# Mutating a nanobody against a mercury-binding protein

The target is the periplasmic mercury ion-binding protein from Psychromonas.

Target sequence: MKKIFIILSLLMMANISLAAEQTVSLNVPTMTCPVCPFTVEKALKGVDGVISADVSFVGKMAKVTFDDQKITAAALTAATKNAGYPSTLKN

Starting nanobody, numbered sequentially along the chain: QVQLVESGGGLVQAGGSLRLSCAASGLTGSFDSMGWFRQAPGKEREFVAAIDWDGDTHYADSVKGRFTISRDNSKNTQYLQMNSLKPEDTAVYYCAADKRVTSSGGRFETYWGQGTQVTVSS

Co-folded model of the target and the binder:
Amino acid sequence: MKKIFIILSLLMMANISLAAEQTVSLNVPTMTCPVCPFTVEKALKGVDGVISADVSFVGKMAKVTFDDQKITAAALTAATKNAGYPSTLKN
Amino acid sequence: QVQLVESGGGLVQAGGSLRLSCAASGLTGSFDSMGWFRQAPGKEREFVAAIDWDGDTHYADSVKGRFTISRDNSKNTQYLQMNSLKPEDTAVYYCAADKRVTSSGGRFETYWGQGTQVTVSS
């Protein structure tokens, strides 16, 4: 019985190691000023779990890489909305 | 030096069409995103259309269904087809593009053209 629990624990530990980064793209149509991208970038990078945020002014978009164990994409859209720049996920 | 040059502006009657072109020179490679902005007298510059780096198109609500943006990466050229033109479309139209400055990520440099006048008469 104890040997079976040890094997199950090892399997659970192996599954945990498969957690990964996720990258999503956001539409940010309200970036209408030259400094707007800096505000959006700061808002996204301020979320604990964001690894990187690339913000394109002309493209009206952001590409965000984050730790999917810490946050979900909803935290990203909430952050830009709270900064005054509502965003939606691109598919 | 990177330069964007607009062409195709002019005077057109309401209901007519124009095709704006924006050609780049001095660039090695291609832009990541390309777009058009416009500014009417006494108004702030406003977004018109863009192609993002994933190739998706975006339009201001006031031009959806009438304007079409496209690009030809082999020529570093973008186009704005403007159909069903209205007097309120009268503005200076600016070509814009951005390109990632370094491979270290995060930063884009935005380039602007000098503008081309579009006048739509009633």
């Amino acid at each position: 019985m104890k040997k079976i629990f040890i094997i199950l624990s090892l399997l659970m530990m192996a599954n945990i190691s498969l957690a990964a980064e996720q990258t999503v793209s956001l539409n940010v149509p309200t970036m209408t000023c030259p400094v707007c991208p800096f505000t959006v970038e700061k808002a996204l990078k301020g979320v604990d779990g964001v690894i990187s945020a690339d913000v394109s002014f002309v493209g009206k978009m952001a590409k965000v890489t984050f730790d999917d164990q810490k946050i979900t994409a909803a935290a990203l859209t909430a952050a830009t909305k709270n900064a005054g720049y509502p965003s939606t996920l691109k598919n | 030096q990177v330069q964007l040059v607009e062409s195709g502006g002019g005077l057109v009657q309401a209901g007519g069409s124009l095709r704006l072109s924006c050609a780049a020179s001095g660039l090695t490679g291609s832009f990541d995103s390309m777009g058009w902005f416009r500014q009417a007298p006494g108004k702030e510059r406003e977004f018109v259309a863009a192609i993002d780096w994933d190739g998706d198109t975006h339009y201001a609500d006031s031009v959806k269904g009438r304007f079409t943006i496209s690009r030809d990466n082999s020529k570093n050229t973008q186009y704005l087809q403007m159909n069903s033109l209205k007097p309120e479309d009268t503005a200076v139209y600016y070509c814009a593009a951005d390109k990632r400055v370094t491979s270290s990520g995060g930063r884009f440099e935005t380039y602007w053209g000098q503008g081309t006048q579009v006048t739509v008469s009633s």

All structures and binding effects here are computed, not measured, and may be mistaken.

## CDR3 and the target's strands

Q: Is the G105T variant predicted to bind more strongly than the parent sequence, the best design so far?

A: No, about as well, so the parent sequence stays. Neither glycine nor threonine at this CDR3 position makes a steady target contact. A new salt bridge elsewhere, from binder Asp54 to target Lys90, brings no clear gain.

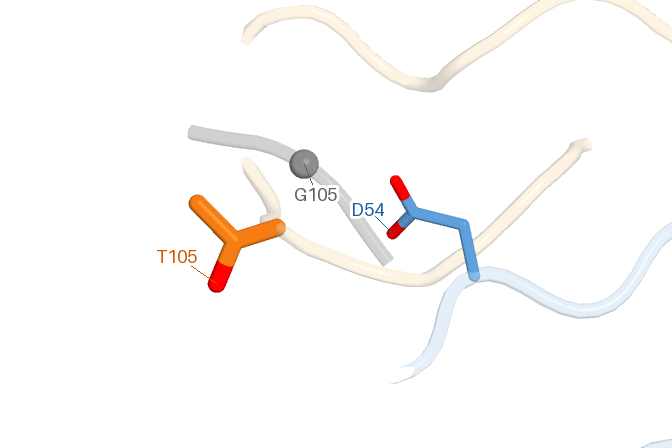
G105T near target Asp54, with the old side chain gray, the new one orange and target residues blue, as in all close-ups. In every panel, a dashed line is a polar contact in that particular model; the discussion ignores those that don't recur across predictions.

Q: Which label fits the predicted effect of G106H: beneficial, detrimental or neutral?

A: Detrimental, so it is dropped. Gly106 in CDR3 grazes target Glu41, Ala53, Asp54 and Val55, while the histidine variant cannot be placed reliably. There may be too little room for a ring between helix and strand.

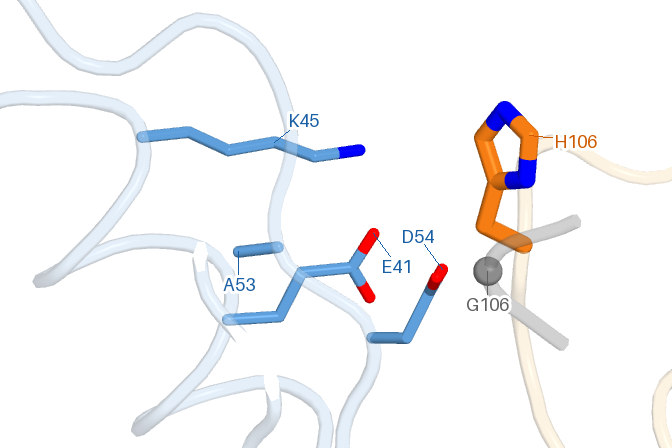
G106H with target Glu41, Lys45, Ala53 and Asp54.

Q: Does D54T/F108Y weaken or strengthen predicted binding?

A: Neither, and the parent sequence stays. In CDR2, binder Thr54 trades a salt bridge to target Lys63 for a hydrogen bond to Lys90. In CDR3, Tyr108 keeps phenylalanine's contacts with target Val55 and Ser56 and adds Asp54. Binder Ser33 loses its hydrogen bond to target Ser56, so gains and losses may cancel.

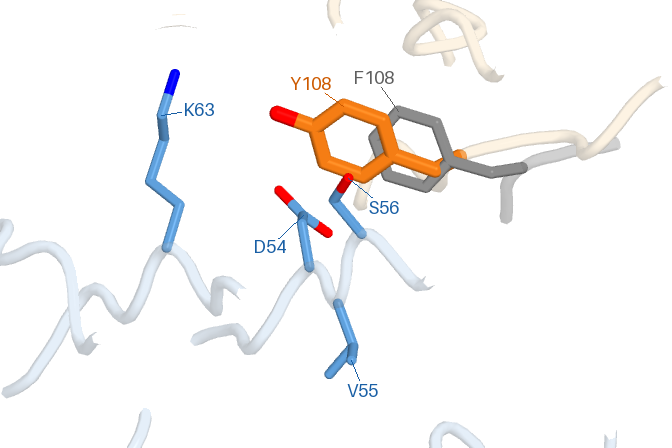
F108Y with target Asp54, Val55, Ser56 and Lys63.

## CDR1, CDR2 and the target's loops

Q: Which is expected to bind more tightly, the D56L/R100I variant or the parent sequence?

A: The parent sequence, which stays. Binder Asp56 in CDR2 pairs with target Lys90, and Arg100 in CDR3 with target Asp54. Hydrophobic side chains can form neither salt bridge, which may explain the variant's uncertain placement, but neither mutation can be blamed alone.

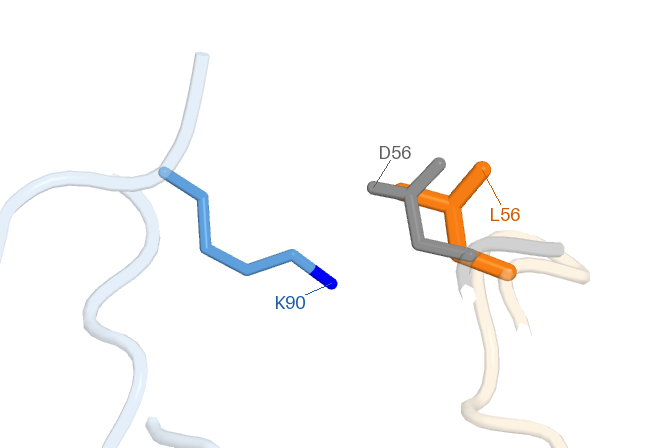
D56L with target Lys90.

Q: Could you say whether S33T is predicted to be favourable for binding?

A: It is unfavourable, and is dropped. Ser33 in CDR1 hydrogen-bonds to target Ser56 and rests against Val58. Threonine keeps the hydroxyl, yet yields no dependable complex, suggesting that its extra methyl group does not fit.

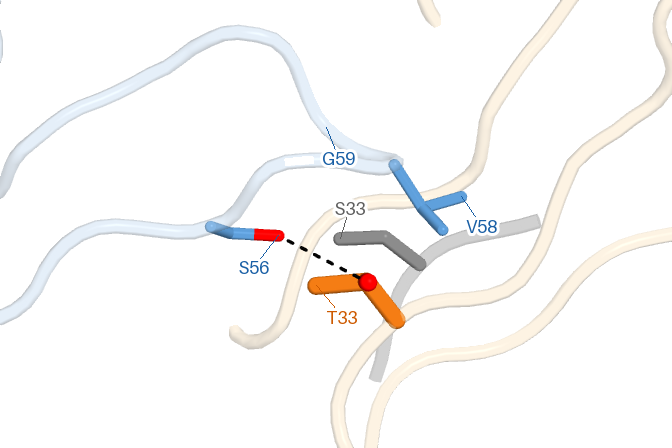
S33T with target Ser56, Val58 and Gly59.

Q: Is D52N/D56S modelled as a better, worse or equivalent binder?

A: Better, and it becomes the parent sequence. Both CDR2 aspartates give up salt bridges to target Lys90. Asn52 still lies against target Gly59 and Met61, and its amide adds a hydrogen bond to the Gly59 backbone. Binder Ser56 only brushes the target, while binder His58 gains a hydrogen bond to target Asn27. Thinning a crowded acidic cluster may help, though the two mutations share the credit.

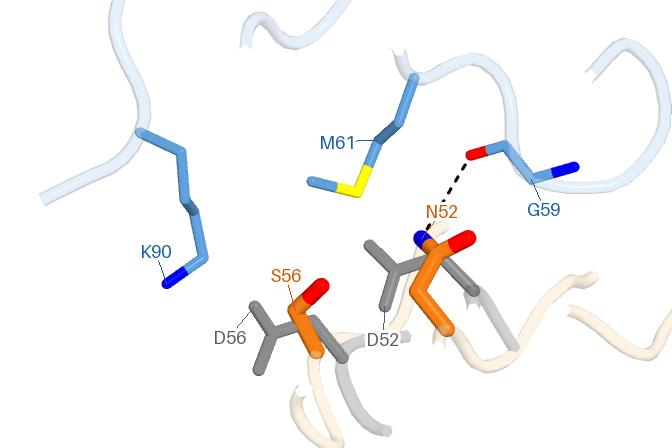
D52N/D56S with target Gly59, Met61 and Lys90.

## CDR2 and CDR3 across the sheet

Q: Is the A97V/R100Y variant a stronger binder in the prediction?

A: No, weaker, so both mutations are dropped. CDR3 position 97 only skims target Val58, whether alanine or valine. Tyr100 replaces arginine's salt bridge to target Asp54 with a hydrogen bond, and framework Trp112 loses contact with target Phe57. Either loss could contribute.

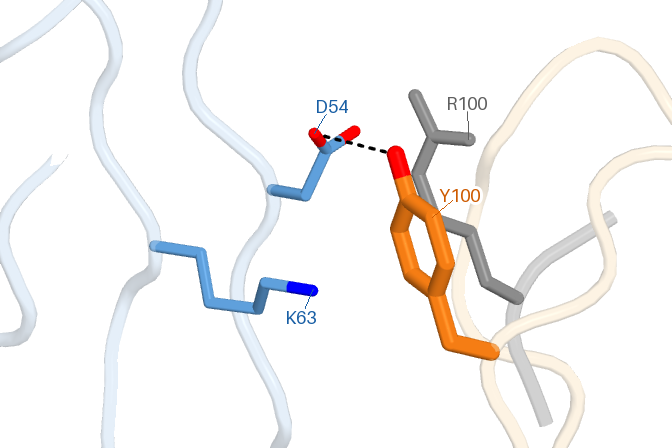
R100Y with target Asp54 and Lys63.

Q: Is the computed effect of W53R/R107S beneficial, detrimental or neutral?

A: Strongly detrimental, and the parent sequence stays. Trp53 in CDR2 covers target Met61 and Lys63, while Arg107 in CDR3 forms a salt bridge with target Glu41. The variant finds no convincing position. Replacing a broad ring with a positive charge beside a lysine is a plausible cause, though not isolated here.

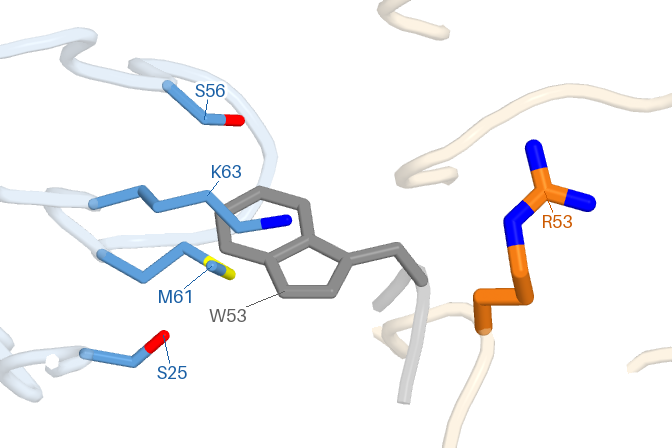
W53R with target Ser25, Ser56, Met61 and Lys63.

Q: Is A50L expected to weaken or strengthen binding?

A: It weakens predicted binding greatly and is discarded. Ala50 in CDR2 lightly touches target Val58 and Gly59, and with leucine the complex becomes uncertain. Light contact need not mean spare room: the larger side chain probably crowds this loop.

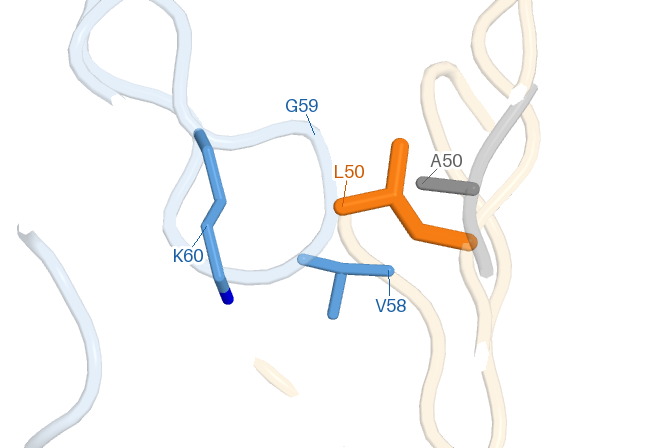
A50L with target Val58, Gly59 and Lys60.

Q: Between the D54E variant and the parent sequence, which is predicted to bind more tightly?

A: The parent sequence, so it stays. Binder Asp54 now only grazes target Met61 and Lys90. Glutamate keeps the charge and adds reach, but the variant has no reliable placement. The contacts do not explain why.

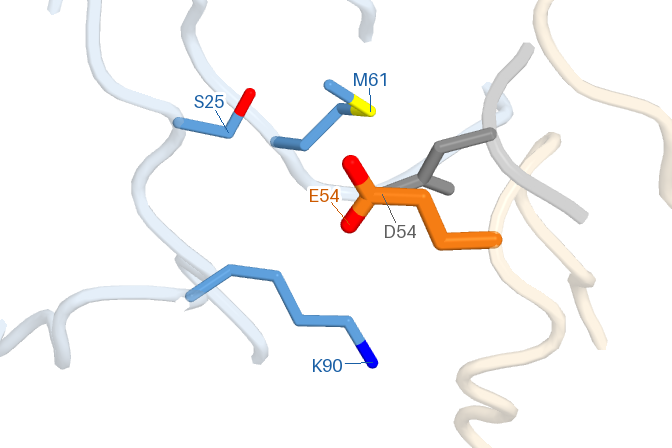
D54E with target Ser25, Met61 and Lys90.

Q: Would F108Y alone be a favourable change, according to the prediction?

A: No, unfavourable, and it is dropped. Both rings lie along target Asp54, Val55 and Ser56, so the hydroxyl finds no new partner. As in the earlier round with Tyr108, binder Ser33 loses its hydrogen bond to target Ser56, and here binder His58 also loses its bond to target Asn27. Tyrosine may nudge neighbouring contacts out of line.

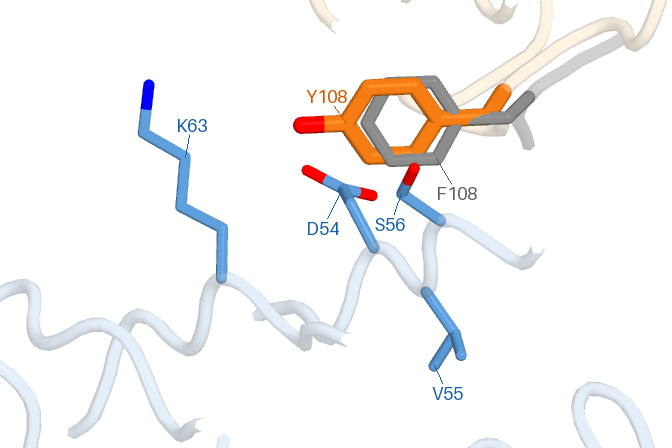
F108Y with target Asp54, Val55, Ser56 and Lys63.

## CDR3 along the strand edge and helix

Q: How does D98P/G106S fare in predicted binding: better, worse or equivalent?

A: Far worse, so the parent sequence stays. Binder Asp98 hydrogen-bonds to target Ser56 and the backbone of Phe57 and Val58, which proline's side chain cannot do. Ser106 adds bulk where glycine skims target Asp54. The variant cannot be positioned with confidence, and either mutation may be responsible.

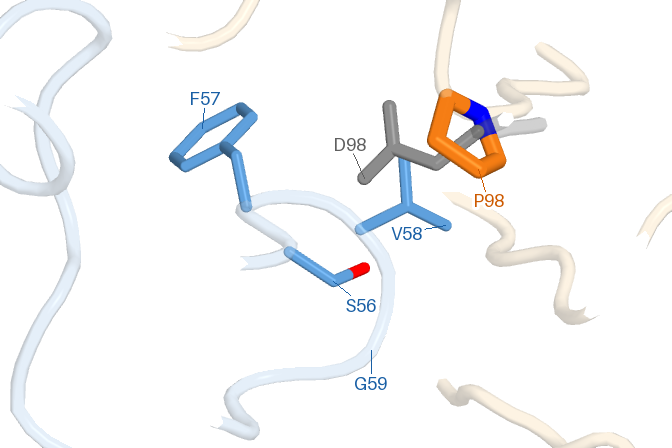
D98P, with the variant laid onto the earlier design's pose, beside target Ser56, Phe57, Val58 and Gly59.

Q: Is the R107I variant predicted to be a stronger binder?

A: Yes, stronger, and it becomes the parent sequence. Arginine's salt bridge to target Glu41 gives way to isoleucine nestling against Pro37, Phe38 and Glu41 on the helix. Binder Gly106 and Phe108 gain backbone hydrogen bonds with the backbone of target Val55. A compact hydrophobic side chain seems to suit this patch and let CDR3 pair with the strand.

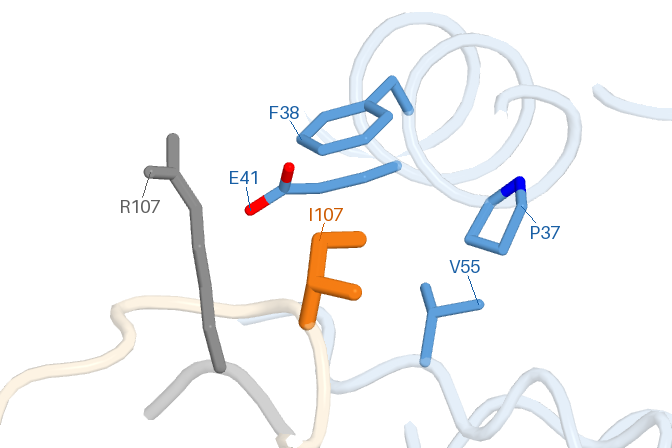
R107I with target Pro37, Phe38, Glu41 and Val55.

Q: Which label suits the modelled effect of G105S: beneficial, detrimental or neutral?

A: Detrimental by a wide margin, so it is dropped. Glycine brushes target Asp54 and serine also brushes Glu41, but binder Phe108 loses its backbone bond to target Val55. Since threonine was tolerated in the first round, the newly paired loop may be what needs glycine's flexibility.

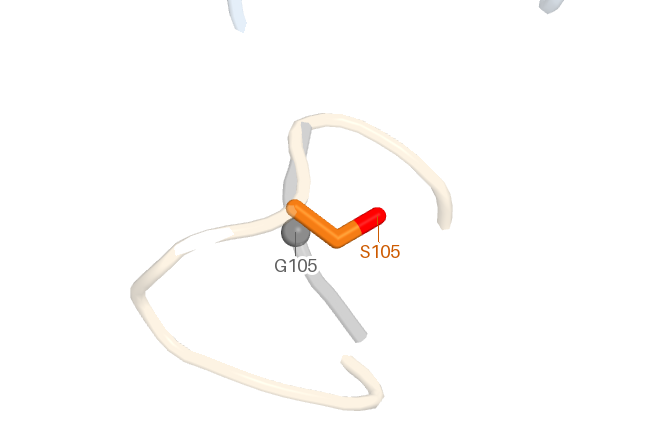
G105S, with no target residue close enough to be drawn.

## The polar face of CDR2

Q: Does N52L/R100N weaken or strengthen computed binding?

A: It weakens it sharply, and the parent sequence stays. Leucine cannot reproduce Asn52's hydrogen bond to the target Gly59 backbone, and asparagine cannot keep Arg100's salt bridge to target Asp54. No trustworthy complex emerges, and the two effects cannot be separated.

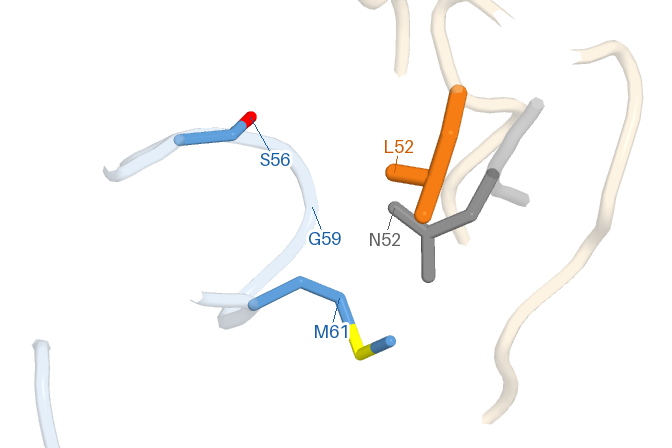
N52L with target Ser56, Gly59 and Met61.

Q: With Ile107 in place, which is expected to bind more tightly, the D54E variant or the parent sequence?

A: The D54E variant, which is carried forward. Binder Asp54 has a salt bridge to target Lys90 in this parent sequence; the longer glutamate instead hydrogen-bonds to target Ser25 and leans on Met61. Binder Ser56 picks up a hydrogen bond to target Lys90, while Asn52 loses its bond to Gly59. The same mutation was unfavourable before R107I, so its value appears to depend on how the whole nanobody sits.

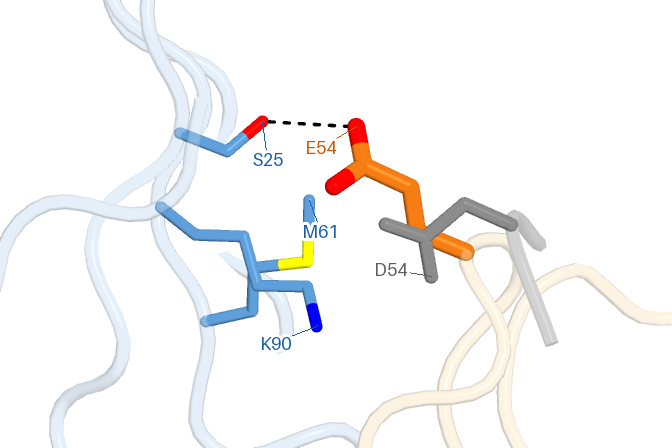
D54E with target Ser25, Met61 and Lys90.

Q: Could you say whether S56D/R100V is predicted to favour binding?

A: Yes, it does, and both mutations are kept. The restored binder Asp56 turns serine's hydrogen bond to target Lys90 into a salt bridge and also hydrogen-bonds to Asn27. Val100 still touches target Asp54, without arginine's salt bridge. Binder Asn52 now bonds to target Asn27 and the Gly59 backbone. This richer polar network may outweigh the lost charge pair, but neither mutation is tested alone.

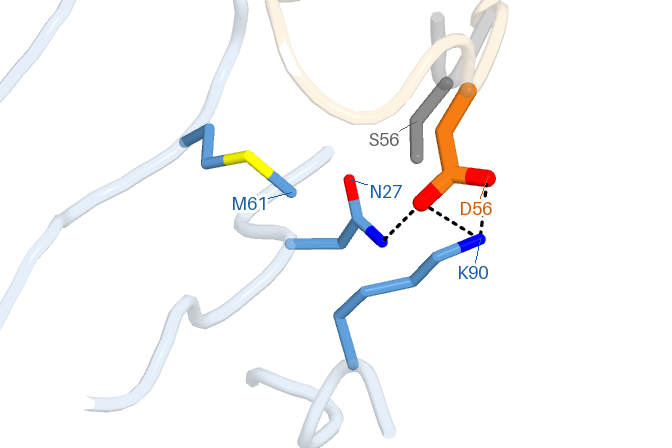
S56D with target Asn27, Met61 and Lys90.

## What this target favors

The best design carries D52N/D54E/R100V/R107I. It is predicted to bind far better than the start, with a confidently modelled interface.

Final sequence: QVQLVESGGGLVQAGGSLRLSCAASGLTGSFDSMGWFRQAPGKEREFVAAINWEGDTHYADSVKGRFTISRDNSKNTQYLQMNSLKPEDTAVYYCAADKVVTSSGGIFETYWGQGTQVTVSS

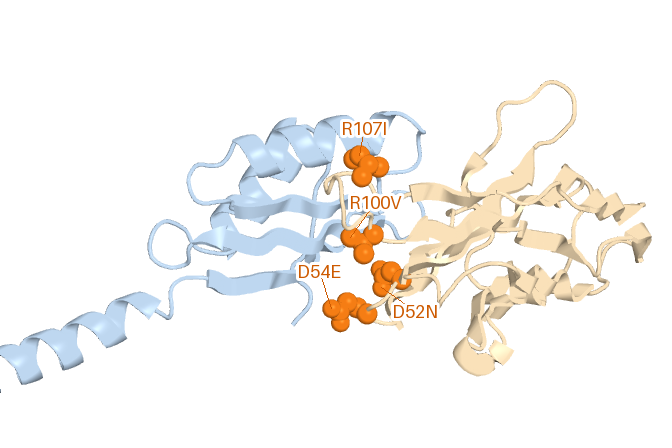
The whole final complex, with the target pale blue, the binder pale orange and side chains that differ from the start as orange spheres.

In CDR3, the predictions favor hydrophobic Ile107 against target Pro37 and Phe38, with Gly106 and Phe108 pairing their backbones with target Val55. Binder Ser33 and Asp98 supply short hydrogen-bonding side chains for target Ser56, and framework Phe37 and Trp112 offer aromatic surfaces to target Phe57.

In CDR2, they favor aromatic Trp53 over target Met61 and Lys63, surrounded by polar groups. Binder Asn52, Asp56 and His58 meet target Asn27, binder Asp56 also pairs with target Lys90, and binder Glu54 reaches target Ser25 once Ile107 is present.

They argue against extra bulk at binder positions 33, 50 and 106, a hydroxyl on Phe108, and replacing Gly105 once CDR3 pairs with the strand. Paired mutations also cast doubt on leucine at 52 or 56, arginine at 53 and proline at 98. Salt bridges need not all be preserved, since the best design does without those of Arg100 and Arg107.